The binder covered a patch of the divalent-cation tolerance protein CutA, from the Parcubacteria group, made up mainly of two helical stretches and their neighbouring loops. The structures and effects described here came from computational prediction, not measurement, and may not reflect real binding.

Target sequence: MTILYLVAANESEADEIAASLLEQKLIACAKKFETKSIFRWQGEIKKASEVILLLETEDRLFDEIEKEIAKVHSHKTFVLASIPTDKVSRGVKEWLEEELKQP

Starting 91-residue minibinder: GLILSLPGYVFDWDEIRVTQLGEEPLPDIFQDEDKSYIRLKLKNGNKVVFKFYPDEIEIFVRKKDSKGKWSDSIVVPKSEASSEKLLELVQ

Predicted structure:
């Protein structure tokens, strides 16, 4: 199992991305968190309300997921980071095999 | 031209700006100094993303029966862009 950390510009964008990825079986789950961000951009410190998605999937799907997100994401540059897991609880591997797009 | 009209939206090439006309869906417009972005749903159920750049428009279409899949990029140069052509491409 791999967890992908994604930052979406707002809830509507996060919902569109999650729906597309779930329907294509590119992710098994999306956990959605509203957040307030403070960040550096073009030499300045900026603030924004943003949405974090934690996407539960497999590493083999990363490139396809990135391509699909890029079509819908309002920003040309967006944060998508892979977080590999070491161990998962019993049944999670079988769940991912059942729900994710096959190789 | 300098102005493109879409159903419910107007795009100004000089300002790189999309303006929503009248209606109040949730905000689906994002703007920077060098691009504008709109996401909208058509009456036929298709969802569309327009990305407006200074010299071209990039278009993605998600048809209602595509099982969530968005099209590959469709690129229209500014010199070829018209409201009629854009609307035809997303049907």

One helical stretch of the target ran from Ser12 to Gln24 and carried several glutamates. The other ran from Lys67 to Val72 and led into a loop containing Ser74. All mutations were in the binder, and each variant was compared with its parent sequence, the best design up to that point.

## Variant 1

Binding with p.Arg39Lys, p.Phe60Val and p.Lys67Arg was predicted to worsen sharply. In the parent, Arg39 hydrogen-bonded to target Ser12 and lay against target Glu16, Phe60 rested on target Lys71, and binder Lys67 only grazed the surface. The variant could not be placed reliably. Lysine's shorter reach or the missing aromatic ring may have mattered, but the mutations could not be separated.

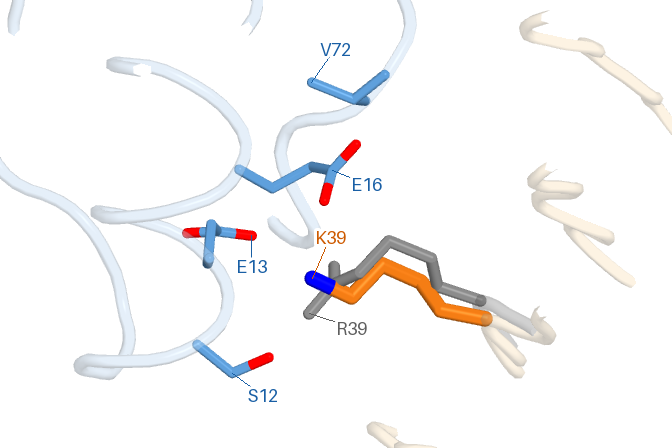
Close-up of p.Arg39Lys near target Ser12, Glu13, Glu16 and Val72, with the old side chain gray, the new one orange and target residues blue. Dashes in these pictures mark polar contacts in a single prediction; the description keeps to bonds found in a majority of the models.

## Variant 2

The affinity of the p.Tyr37Ile, p.Lys67Tyr and p.Ser71Thr variant probably sank far below the parent's, and no dependable complex emerged. Tyr37 had lain against target Val72 and Ser74 and hydrogen-bonded to the Val72 backbone, a bond isoleucine's side chain cannot make. Binder Ser71 had used its backbone to bond to target Lys71, which threonine could in principle still do.

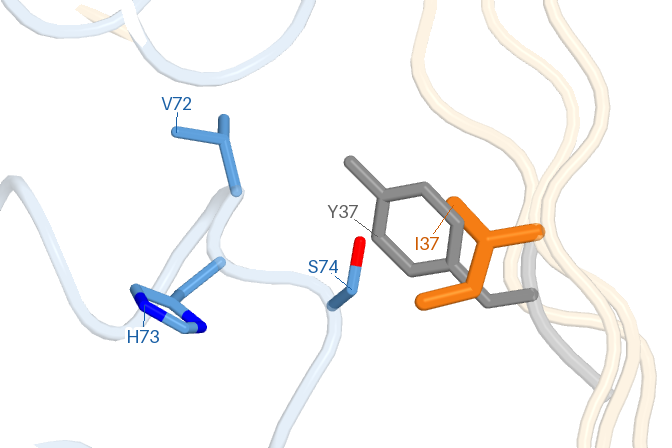
Close-up of p.Tyr37Ile with target Val72, His73 and Ser74.

## Variant 3

With p.Phe30Leu, p.Lys47Arg and p.Phe60Glu, predicted affinity was much lower than the parent's. Phe30 had contacted target Ser74, and Lys47 had formed a salt bridge with target Glu16. The variant's position was uncertain. Arginine kept the positive charge, so the loss of two aromatic rings was a plausible, though unproven, cause.

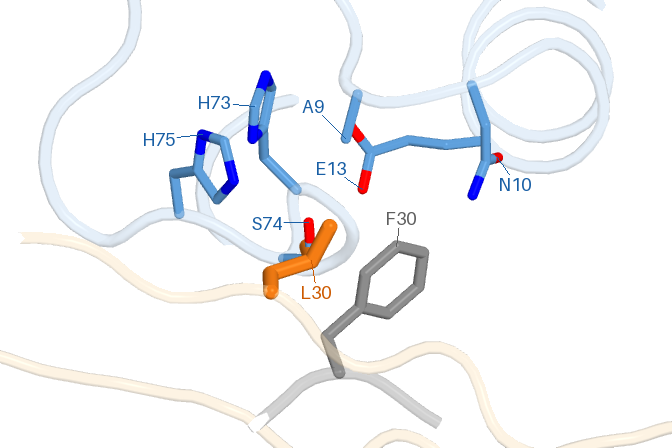
Close-up of p.Phe30Leu, overlaid on the parent's pose, with target Asn10, His73 and Ser74.

## Variant 4

With p.Phe30Thr, p.Arg39Glu and p.Phe60Lys, modelled binding went down steeply, leaving no clear binding mode. In the parent's arrangement, Glu39 would have faced target Glu16 and Lys60 would have faced target Lys71. Repulsion between like charges could have contributed at either site.

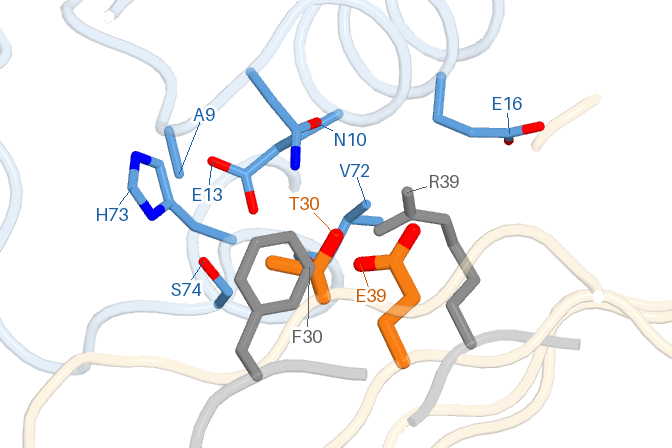
Close-up of p.Arg39Glu and p.Phe30Thr, overlaid on the parent's pose, with target Glu13, Glu16 and Ser74.

## Variant 5

According to the model, p.Lys47Val, p.Val49Glu and p.Lys51Glu likely diminished binding greatly. No trustworthy complex was obtained. Valine could not replace Lys47's salt bridge to target Glu16, and glutamate could not donate the hydrogen bond that Lys51 had made to the backbone of target Ala70. Val49, on the same strand, had only brushed target Lys71 and Val72.

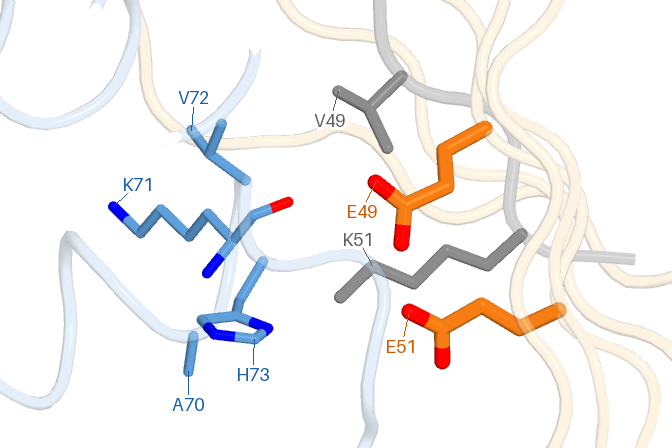
Close-up of p.Lys51Glu and p.Val49Glu, overlaid on the parent's pose, with target Ala70, Lys71 and Val72.

## Variant 6

Binding with p.Phe30Pro, p.Lys47Arg and p.Phe60Gly was expected to worsen severely, and the binder's placement was unresolved. The rings that had met target Ser74 and Lys71 were both gone. Proline and glycine also tend to destabilize strands, so the binder's own sheet may have suffered.

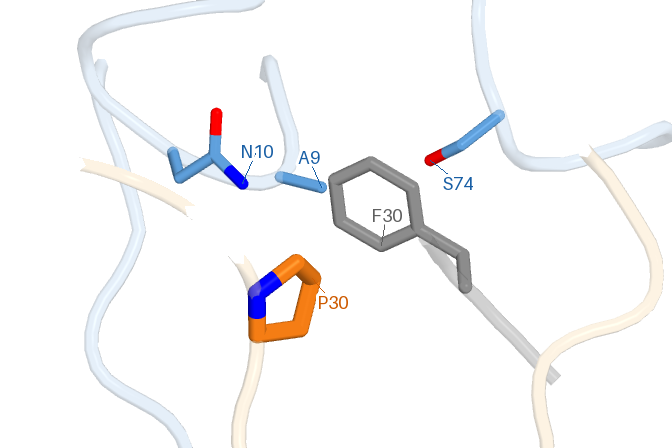
Close-up of p.Phe30Pro, overlaid on the parent's pose, with target Ala9, Asn10 and Ser74.

## Variant 7

The affinity of the p.Phe30Gln, p.Phe60Tyr and p.Leu87Phe variant probably rose above the parent's. Gln30 still met target Ser74, so that contact did not require a ring. Tyr60 kept an aromatic face against target Lys71, whose long hydrocarbon stem suits such packing. Position 87, in a helix, made no consistent target contact before or after, while Arg39 gained one with target Glu13. No single mutation could be credited, and all three were carried forward.

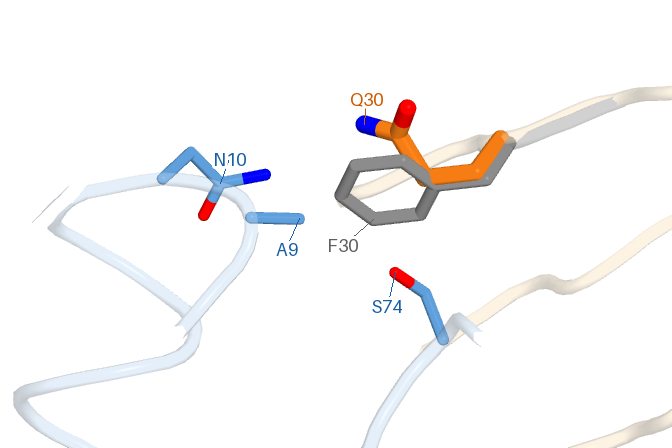
Close-up of p.Phe30Gln with target Ala9, Asn10 and Ser74.

## Variant 8

Seemingly, p.Asp28Gln, p.Tyr37Asp and p.Gly68Ser left predicted affinity far lower than in the new parent, without a credible complex. Asp28 had hydrogen-bonded to target Asn10, and Tyr37 had covered target Val72 to Ser74. The backbone of Gly68 had bonded to target Ser20, Glu23 and Gln24, an approach so close that even serine may have crowded it.

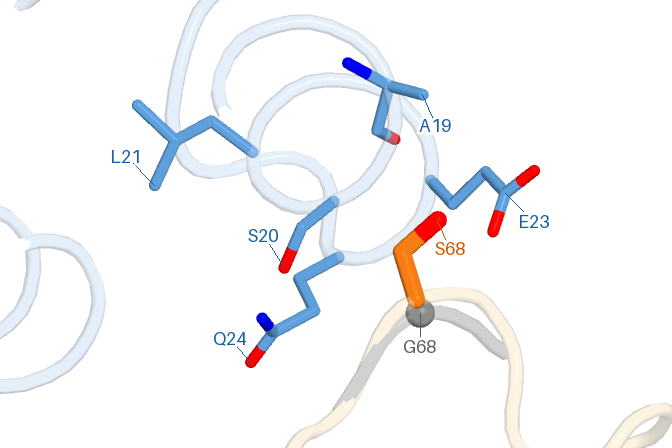
Close-up of p.Gly68Ser, overlaid on the parent's pose, with target Ser20, Glu23 and Gln24.

## Variant 9

With p.Arg39Tyr alone, computed binding went down drastically. Arg39 had hydrogen-bonded to target Ser12 and lain against target Glu13 and Glu16, whereas the tyrosine variant could not be positioned with confidence. This acidic patch apparently suited a long, positively charged donor better than a neutral ring. The earlier lysine and glutamate results fitted a preference for arginine, although neither had been tested alone.

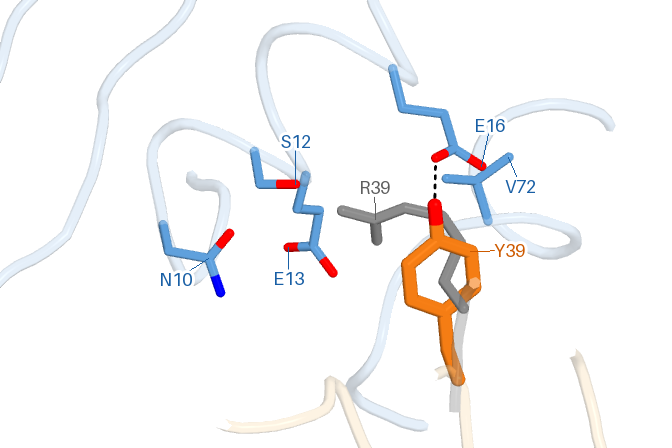
Close-up of p.Arg39Tyr with target Ser12, Glu13 and Glu16.

## Variant 10

The model suggested that p.Lys69Glu likely diminished binding. Both side chains contacted target Gln24, but glutamate gave up the salt bridge to target Glu68. That loss seemed to outweigh removing a positive charge from beside target Lys71. Elsewhere, Asp28 lost its hydrogen bond to target Asn10, and Lys51 gained one to the backbone of target His73.

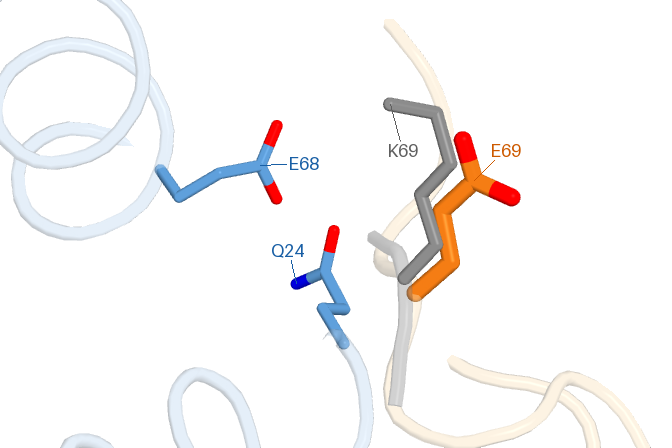
Close-up of p.Lys69Glu with target Gln24 and Glu68.

## Variant 11

Binding with p.Tyr37Trp, p.Lys47Glu and p.Lys67Tyr was predicted to worsen markedly, and the variant found no well-defined position. Tryptophan kept an aromatic ring but lacked the hydroxyl that could reach the backbone of target Val72. Glu47 would have put a negative charge where lysine had paired with target Glu16. Either could have outweighed the change at peripheral binder position 67.

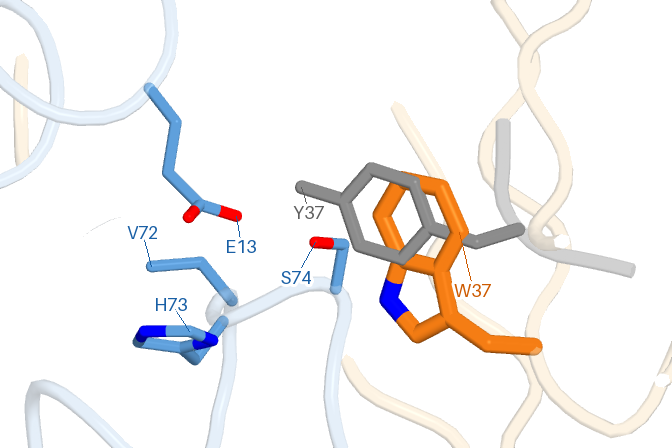
Close-up of p.Tyr37Trp with target Val72, His73 and Ser74.

## Variant 12

The affinity of the p.Gly8Asn, p.Asp32Gln and p.Trp70Tyr variant probably exceeded the parent's. Tyr70 retained tryptophan's packing on target Glu16, Lys71 and Val72 and its backbone bond to Lys71, and added a hydrogen bond to Glu16. Gln32 came into light contact with target Ser74 and His75, while position 8 stayed out of the interface. Lys51 gained a bond to the backbone of target His73, and Arg39 lost contact with target Glu13. The tyrosine hydroxyl offered a plausible explanation, but it was not isolated. All three mutations entered the parent sequence.

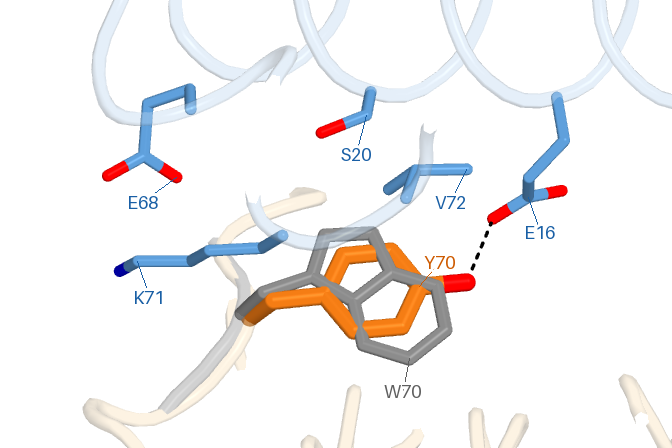
Close-up of p.Trp70Tyr with target Glu16, Lys71 and Val72.

## Variant 13

With p.Arg62Ala, p.Lys67Ile and p.Lys69Arg, modelled affinity appeared lower than the parent's. Ala62 made no lasting contact where arginine had bridged to target Glu16 and Glu23. Arg69 still met target Gln24 but lost the salt bridge to target Glu68 and lay near the positive target Lys71. Ile67 remained marginal, and Gly68 lost its bond to target Gln24. The missing charge pairs were a likely cause.

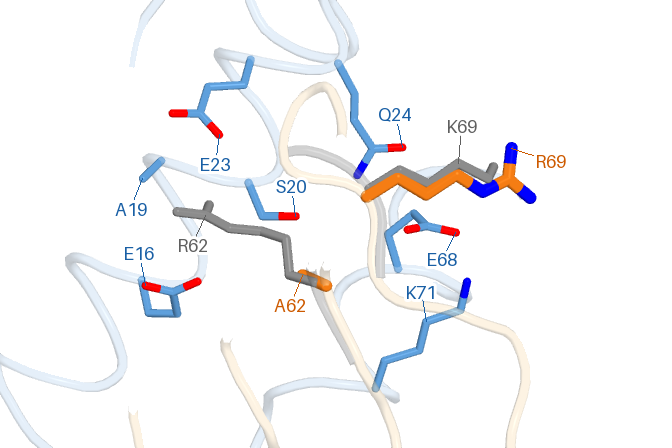
Close-up of p.Lys69Arg and p.Arg62Ala with target Glu16, Glu23, Gln24, Glu68 and Lys71.

## Variant 14

With p.Glu33Asp, predicted binding stayed about where it was. Glu33, in a loop, had only skimmed target Gln42, and the shorter aspartate made no persistent contact. There seemed little to lose in this parent, and the mutation was not adopted.

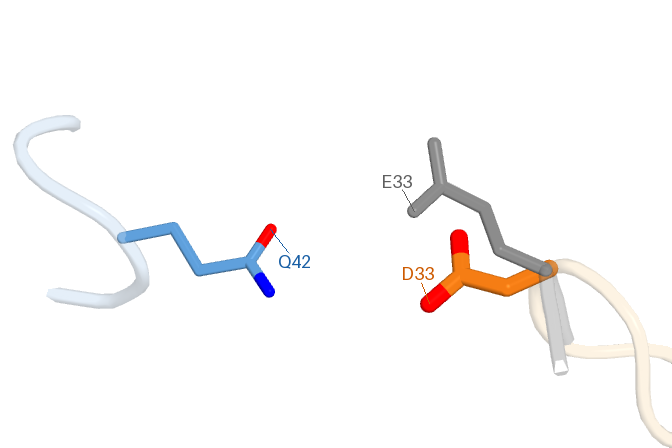
Close-up of p.Glu33Asp with target Gln42.

## Variant 15

From what the model showed, p.Lys35His likely enhanced binding. Histidine preserved the lysine's hydrogen bond to the backbone of target Ser74, and nearby Gln32 now packed against that serine. A shorter, less flexible donor may have seated this binder loop more snugly. The variant became the parent sequence.

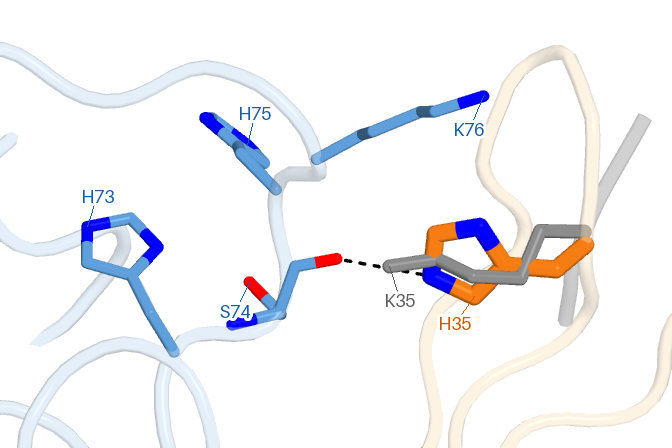
Close-up of p.Lys35His with target His73, Ser74, His75 and Lys76.

## Variant 16

Binding with p.Lys51Phe was computed to worsen greatly, with no reliable complex. Lys51 had hydrogen-bonded to the backbone of target Ala70 and His73, where a helix ends. Carbonyl oxygens exposed at such an end favor a positively charged donor. Neither phenylalanine nor the earlier glutamate could provide one, which probably explained the result.

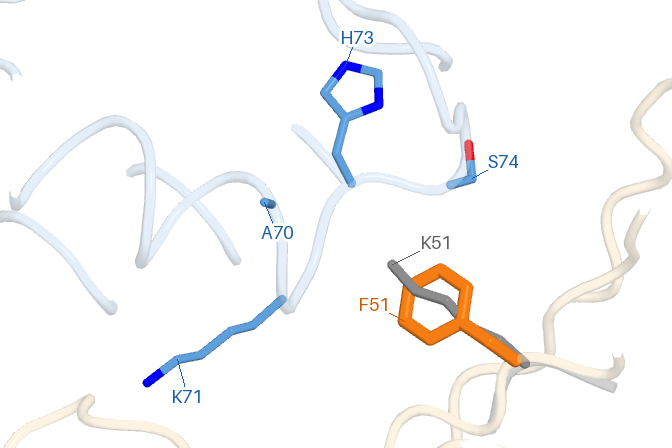
Close-up of p.Lys51Phe, overlaid on the parent's pose, with target Ala70, Lys71 and His73.

## Variant 17

The p.Asp28Phe variant's affinity probably fell below the parent's. Phenylalanine packed against target Asn10 but could not hydrogen-bond to it as aspartate had. Removing a negative charge from beside target Glu13, and a new salt bridge from binder Asp72 to target Lys67, did not compensate. The polar contact apparently mattered more than added bulk.

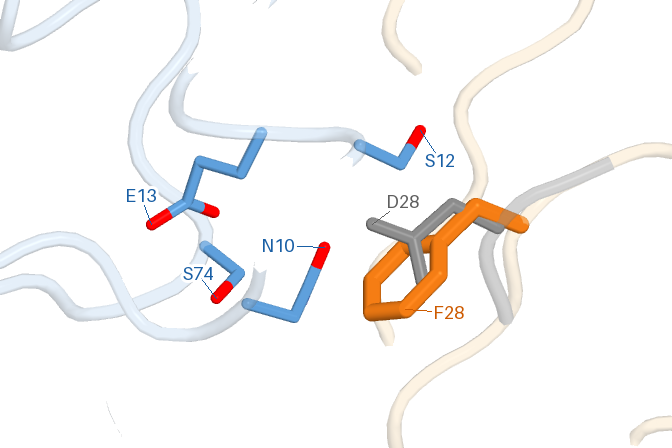
Close-up of p.Asp28Phe with target Asn10 and Glu13.

## Variant 18

With p.Gln32Leu, p.Asp34Tyr and p.Gly68Gln, predicted affinity was far lower than the parent's, and the binding mode became uncertain. Gln32 had rested on target Ser74, and Asp34 had formed a salt bridge with target Lys76 that tyrosine could not reproduce. Position 68 again received a side chain where its backbone had approached the target helix. Any of these could have contributed.

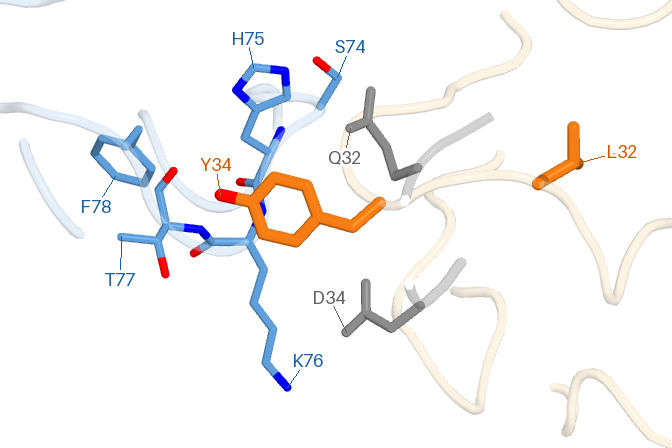
Close-up of p.Asp34Tyr and p.Gln32Leu, overlaid on the parent's pose, with target Ser74, His75 and Lys76.

## Variant 19

With p.Glu33Gly, expected binding went down. In this parent, Glu33 hydrogen-bonded to target Trp41 and Gln42, and glycine kept neither contact. Aspartate had been tolerated here before those bonds appeared, so the cost may have reflected the newer contacts, extra loop flexibility from glycine, or both.

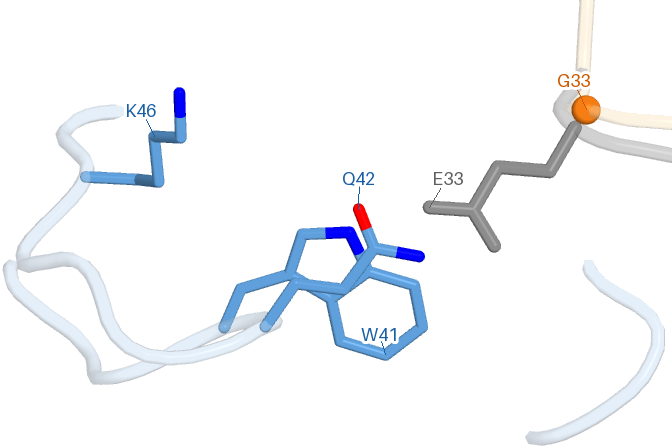
Close-up of p.Glu33Gly with target Trp41 and Gln42.

## What the predictions favored

The best design overall was variant 15, which was predicted to bind far better than the starting binder, through a confidently modelled interface. It carried p.Gly8Asn, p.Phe30Gln, p.Asp32Gln, p.Lys35His, p.Phe60Tyr, p.Trp70Tyr and p.Leu87Phe.

Final sequence: GLILSLPNYVFDWDEIRVTQLGEEPLPDIQQQEDHSYIRLKLKNGNKVVFKFYPDEIEIYVRKKDSKGKYSDSIVVPKSEASSEKLFELVQ

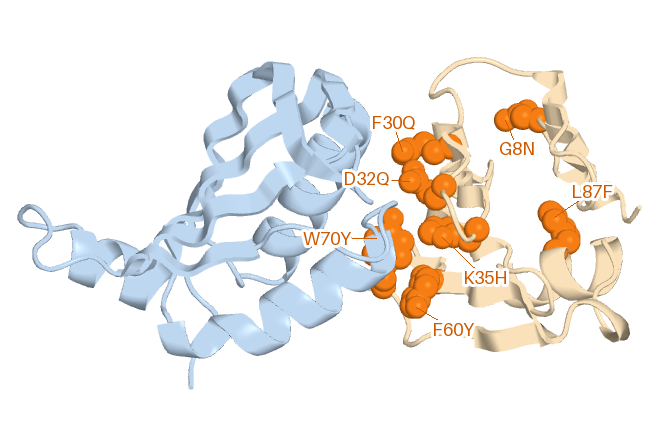
The whole final complex, with the target pale blue, the binder pale orange and side chains that differ from the start as orange spheres.

The predictions favored positive side chains facing the target's acidic helix: binder Arg39, Lys47 and Arg62 converged on target Glu16. At the other helix, they favored Lys51 donating to the target backbone, Lys69 pairing with target Glu68, and tyrosines at binder positions 37, 60 and 70 packing around target Lys71 and Val72. Binder Gly68 allowed close backbone contact, and binder Ser71 and Asp72 also engaged target Lys71.

Along the target's loops, polar residues were preferred: binder Gln30, Gln32 and His35 at target Ser74, Asp28 at target Asn10, Glu33 at target Trp41 and Gln42, and Asp34 at target Lys76.

Single mutations argued most clearly against aromatic replacements for binder Arg39, Lys51 or Asp28, charge reversal at position 69, and glycine at position 33. Combined mutations suggested, less firmly, avoiding acidic residues opposite target Glu16, a nonaromatic residue at binder position 60, any replacement of Tyr37, and any side chain at binder position 68.